User: What chemical problem does this site on a Pseudomonadota polyamine aminopropyltransferase pose for an 86-residue minibinder?

Target: MSDWFRESLYDHWSQSFLISRELYRSQGGMQDIALFETPGFGRVLTLDGIIQVTTGDEFIYHEMLAHVPIYAHGAVRSVCVVGGGDGGMLREVLKHRSVEHAVLVEIDAAVVEFCRSHMPTVSAGAFDDPRCEIVIADGLKFMAETDRKFDLIVIDSTDPIGPGGVLFTEAFYKDCARRLTAEGIVVNQNGVPFLQGEEITDTWRRRRPHFADVGFYVAAVPTYVGGFMALGWASHSTRPRTEGLDQIHARFVAAPVATRYYTPDLHRAAFALPRYIQELIPG

Starting binder: GEEEIKALVDSLMQQIIDVMMKGEEMDKDELQALIQQLKEALKHLRGKDALAKRGRGMLTLARHVFLAGFSPATIRDIVARAEAIN

This is the structural model for those sequences.
Amino acid sequence: MSDWFRESLYDHWSQSFLISRELYRSQGGMQDIALFETPGFGRVLTLDGIIQVTTGDEFIYHEMLAHVPIYAHGAVRSVCVVGGGDGGMLREVLKHRSVEHAVLVEIDAAVVEFCRSHMPTVSAGAFDDPRCEIVIADGLKFMAETDRKFDLIVIDSTDPIGPGGVLFTEAFYKDCARRLTAEGIVVNQNGVPFLQGEEITDTWRRRRPHFADVGFYVAAVPTYVGGFMALGWASHSTRPRTEGLDQIHARFVAAPVATRYYTPDLHRAAFALPRYIQELIPG
Amino acid sequence: GEEEIKALVDSLMQQIIDVMMKGEEMDKDELQALIQQLKEALKHLRGKDALAKRGRGMLTLARHVFLAGFSPATIRDIVARAEAIN
């Protein structure tokens, strides 16, 4: 059947993808799940009609959200991934030999099992890595209650669908700040600035009281309507975000990982924000 | 009409809060049914509508409570903070 999947995140803008084969569909649960193949993006997973991940372009997002903070920090050993049940973030984090422990905090065990079964190239064996610990829990509750500290916290949650951020309060970011080591970094997906500019401003305001350094960088993800996806950055130290290109290059040469998007030059360039995005940041 | 849909959305959100506030005695089948009804009702509201935004936030909270549980005090605090932002 020659059908098109239509994603209508905005009242006046939608995108469509040709469906070559439907692989899975369910309704009536907490979220409606659909998985289908497309000619241009591979397998596409949707929850409640919103794209969560595609096998075709997921590497861009996962590489930039993982490798930028890891090479900027230079000594990441402990990582917490909030969400990320598709396993792509774990895959990229675990490429780094310096990482000794990676905790994935995912609220829904079914998400992990579904992605392991139906999108195995995304996780690529990461769930079986002995450094990986899977914690089935609410990420907000985990951050409020854990005694652990992390060099890197990656917020890779599907919860920002729709109205955004109701659960990603200032209190949540305060808890993240308490769980970071002295040079630790928290990064997150921060929406499409062209269409969701208030997400940038709100995230900055919620984080600024609790971190010495709050910033943003960008990646060009094909399935994100509106151009650039913004990636949020916060740390107790200004050094990692301002790390020079020569040092990032040296770290990459000394401890390389296989990439399809990330490069040391692109790492630095990603922080060079377009003027319209700079204007969304109050400080 | 639109007024009837908004009243339904308001009613469903309150029913979801009432169910979640039962804590350990919460009927999860009832919560799941209310979530599905709210999802369906929200399809009839404009995406920028303030009530539609609150409704989607309620769905997010309800999913977290269903999967992981929150105390009634925590639920009350989250709901109050979400309404204060608007």

Advisor: The site is mostly loops, mixing acidic and hydrophobic side chains, so a binder has to cover greasy patches without leaving buried charges unpaired. Every structure and outcome here is computed, with nothing measured in a lab. The starting binder, our first baseline, has no reliable predicted placement.

User: What does G47P/K48S do?

Advisor: It comes out ahead in the prediction and becomes the baseline. The binder now settles into place, with P47 in its loop against target L9, Y10 and D11, and S48 hydrogen-bonding to target D11 through backbone and side chain. Proline may stiffen the loop while serine secures it, but neither swap is tested alone.

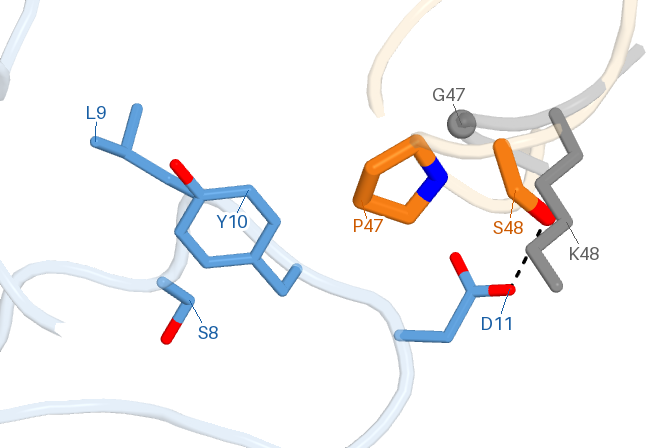
G47P/K48S beside target S8 to D11, with old side chains gray, new ones orange and target residues blue. The close-ups each come from a single predicted structure, whose polar contacts are dashed; the description keeps to bonds found in a majority of the models.

User: What about S48K/R63V?

Advisor: This variant is a far poorer predicted binder, so the baseline stays. It has no dependable placement. The swaps remove the serine that bonds to target D11 and the helix 3 arginine that lies against target M30 and bonds to Q31. Either loss could matter.

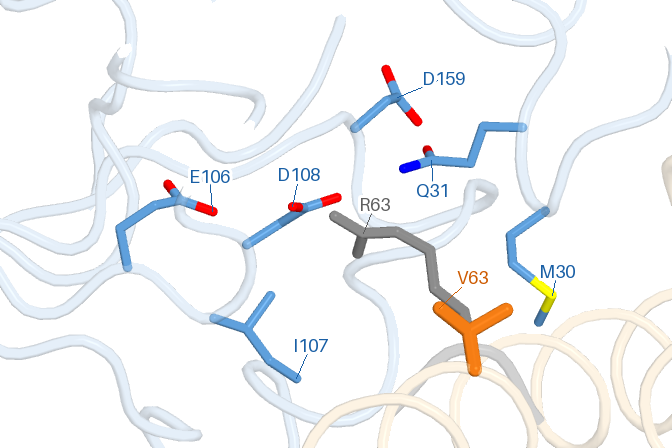
R63V near target M30, Q31, I107 and D159.

User: And F66Y/A82I?

Advisor: The pair is predicted to stabilize the complex and is kept. Binder Y66 meets target M30 as phenylalanine does, while I82 in helix 4 reaches target V166, where alanine makes no lasting contact. Hydrogen bonds to the target backbone also rearrange, and a salt bridge to target E198 disappears. Added hydrophobic contact plausibly helps, though the credit is shared.

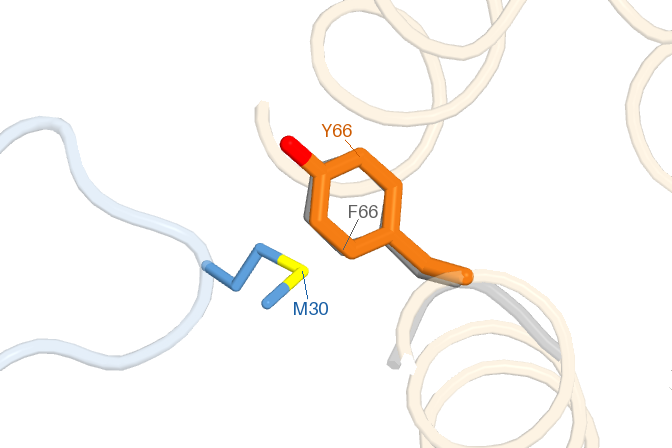
F66Y beside target M30.

User: How does L61N/A68G fare?

Advisor: It falls far behind in the prediction and is dropped. In helix 3, N61 gains a hydrogen bond to the backbone of target G164, but G68 only grazes target I107, which alanine rests against. Binder T60 and H64 also lose target L167. Both swaps may loosen the helix.

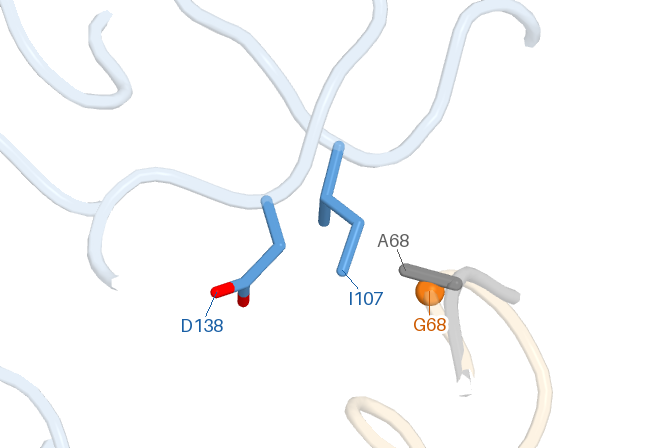
A68G near target I107 and D138.

User: What happens with R46Y/S48K?

Advisor: It is predicted to destabilize the complex greatly, leaving the baseline unchanged. Binder R46 and S48 both touch target D11, and with them replaced no convincing arrangement emerges. Every design with K48 shares this problem, which casts suspicion on lysine without isolating it.

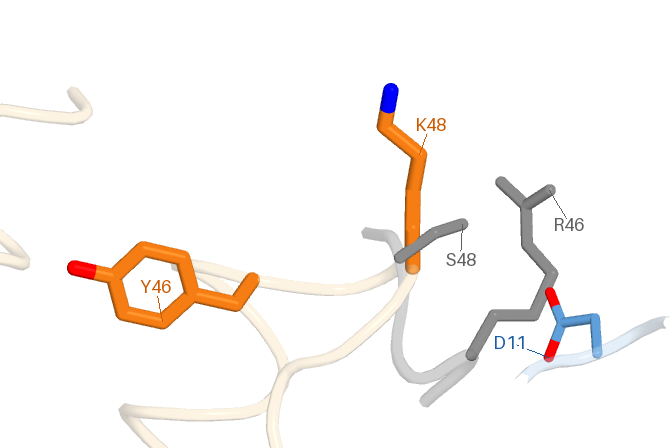
R46Y/S48K beside target D11.

User: And R46E/P47N?

Advisor: That gives a poorer predicted binder, which is set aside. Binder E46 brings a negative charge close to target D11, probably repelling it. N47 hydrogen-bonds to target S8 and D11 but gives up proline's fit against target L9 and Y10.

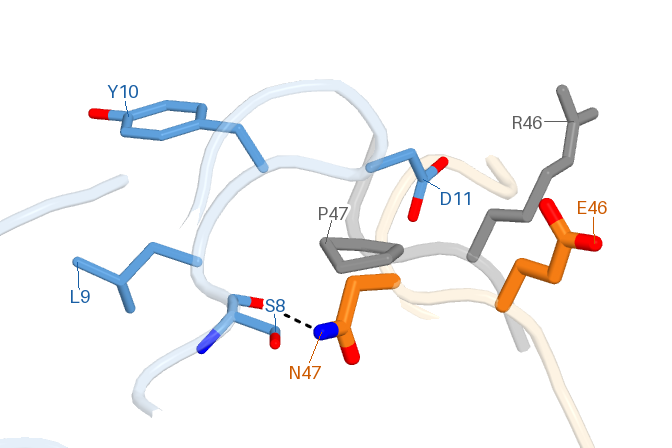
R46E/P47N alongside target S8 to D11.

User: What does G1S/R81N change?

Advisor: It comes out about level in the prediction and is not adopted. Binder position 1 makes no lasting contact either way. N81 keeps target V166 and loses G165 and T169, but replaces a like-charge approach to target R206 with a hydrogen bond. These effects may cancel.

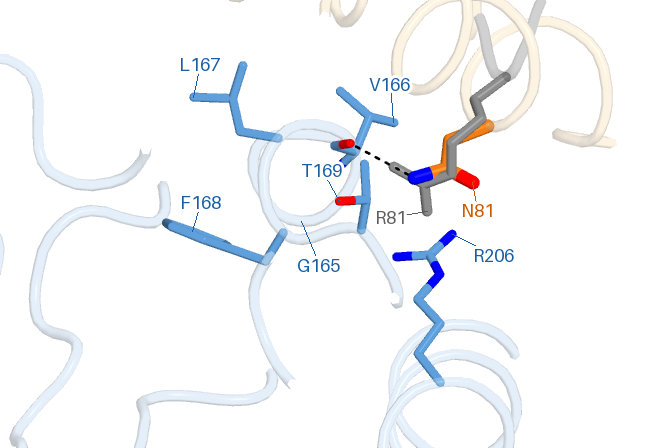
R81N near target G165, V166, T169 and R206.

User: How about P47H/S48H?

Advisor: The prediction puts it behind, so the baseline holds. Binder H47 touches target L9 and I50 but loses Y10, and H48 rests against target D11 without serine's hydrogen bonds. Binder helix 3 also loses contacts with target I107 and D108. Mere contact with the aspartate seems a poor substitute for bonding to it.

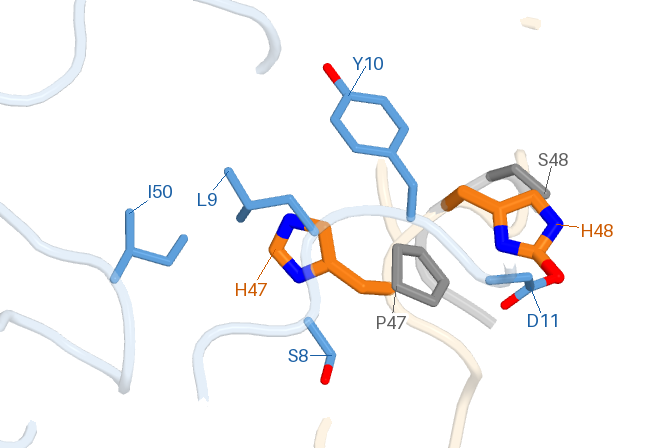
P47H/S48H beside target L9, Y10, D11 and I50.

User: And R46T/R63L?

Advisor: This is a poorer predicted binder and is not kept. Binder T46 still touches target D11, and L63 still meets target M30 and Q31, so the direct contacts explain little. Binder P47 does lose target Y10, and removing two positive charges may be costly at an acidic site.

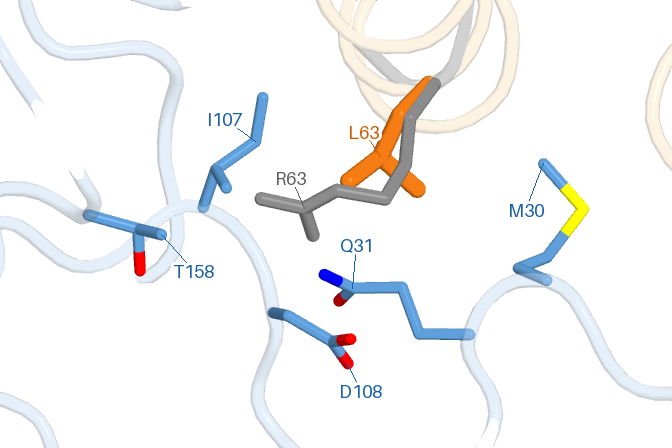
R63L near target M30, Q31, I107 and D108.

User: What comes of P47F/K53F?

Advisor: It lands far behind in the prediction and is discarded. No trustworthy placement remains to inspect. Baseline K53, in helix 3, only brushes target P163, whereas P47 nestles against target L9 and Y10, so losing proline is the likelier cause, though unproven.

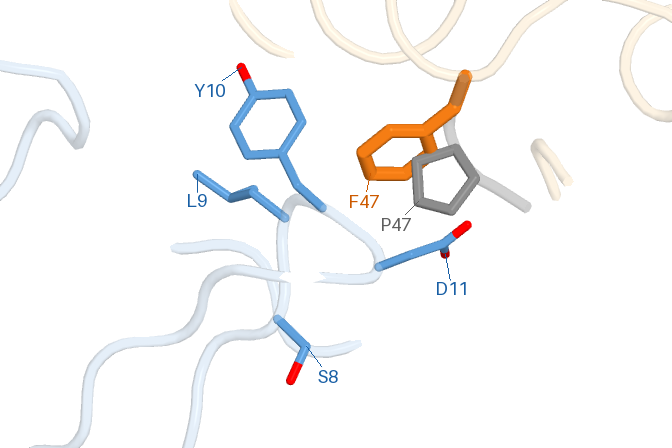
P47F beside target S8 to D11.

User: What about H64V/D77N?

Advisor: These swaps are predicted to destabilize the complex, and neither is retained. Binder V64 keeps histidine's contacts with target I107 and L167, N77 loses a faint touch on target T169, and Q36 loses its bond to target G28. The contacts offer no clear explanation, though valine may suit the helix less well.

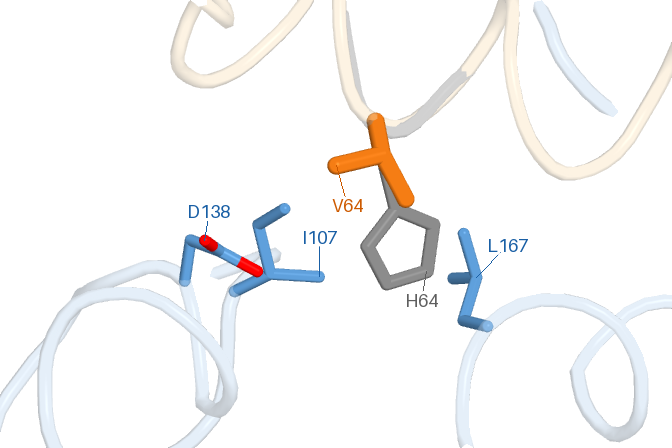
H64V near target I107, D138 and L167.

User: And Q32F/F70M?

Advisor: It is a better predicted binder and the new baseline. In helix 2, F32 covers target G29 and M30, where glutamine only skims M30. Binder M70 leaves target D138 and lightly touches L140 and L167, while binder H64 and A68 pick up that aspartate. Improved packing may outweigh the hydrogen bonds lost to target G28 and G29.

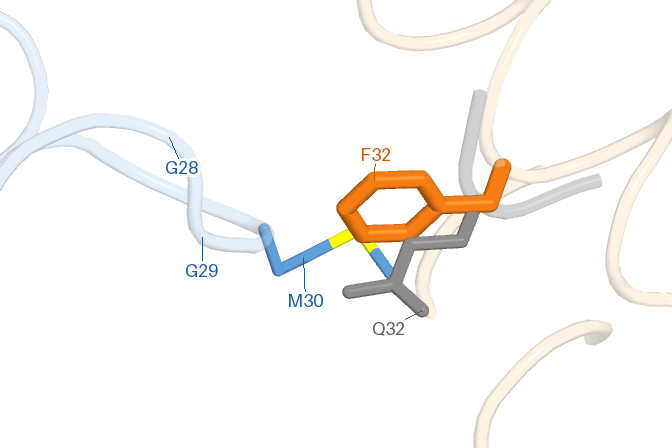
Q32F beside target G28, G29 and M30.

User: How does F32V/H64Y do?

Advisor: It comes out ahead in the prediction, and both swaps carry forward. The smaller V32 keeps target G29 but loses M30. Binder Y64 retains histidine's packing partners, adds target D159 and F168, and hydrogen-bonds to target D159 instead of D138. Binder R63 also gains a salt bridge to target D159. Tyrosine's longer reach is a plausible reason, although it is not tested alone.

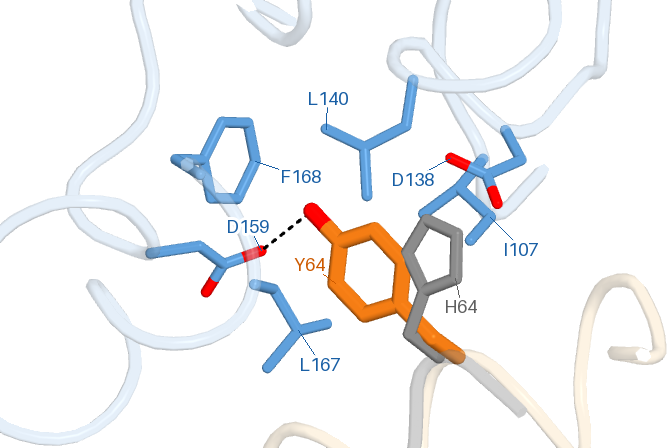
H64Y among target I107, D138, L140, D159, L167 and F168.

User: What does G69M/I82Y do?

Advisor: It makes a far poorer predicted binder, so the baseline stands. Binder G69 has a backbone hydrogen bond to target K141 and I82 sits against target V166, but neither replacement holds a steady contact. Binder helix 3 also loses packing on target P163, G164 and L167. The loop may need glycine's flexibility, and tyrosine may be too bulky at 82.

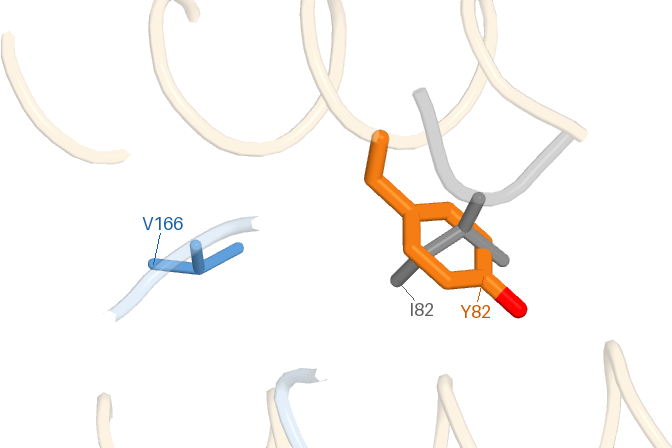
I82Y near target V166.

User: Which design is best overall, and what does this target want?

Advisor: The best carries Q32V/G47P/K48S/H64Y/F66Y/F70M/A82I. It is a far better predicted binder than the start, with a confidently modelled interface.

Final binder: GEEEIKALVDSLMQQIIDVMMKGEEMDKDELVALIQQLKEALKHLRPSDALAKRGRGMLTLARYVYLAGMSPATIRDIVARIEAIN

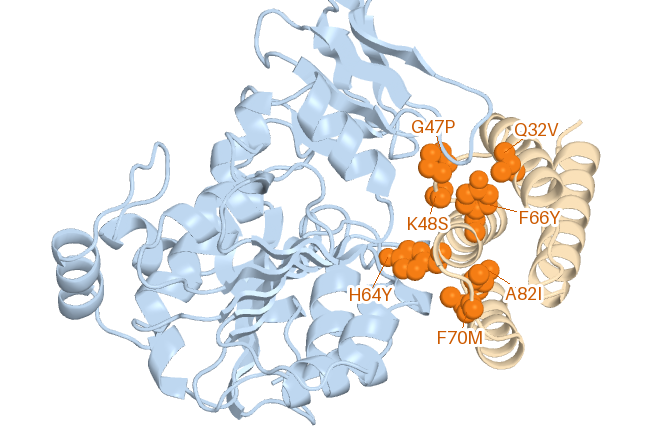
The whole final complex, with the target pale blue, the binder pale orange and side chains that differ from the start as orange spheres.

The predictions favor a binder loop with proline at 47 against target L9 and Y10, and a small hydrogen-bonding serine at 48 for target D11. In helix 3, they favor tyrosine at 64, packing among hydrophobic residues while bonding to target D159, and arginine at 63, pairing with that same acid. Binder A68 and G69 fit compactly by target I107 and K141, Y66 joins helix 2 around target M30, and an aliphatic side chain at 82 covers target V166.

The predictions disfavor lysine or histidine at 48, replacing P47 or R63, negative charge at 46, swaps likely to weaken helix 3, and added bulk at 69 and 82. Because the swaps come in pairs, each single-position preference remains an inference.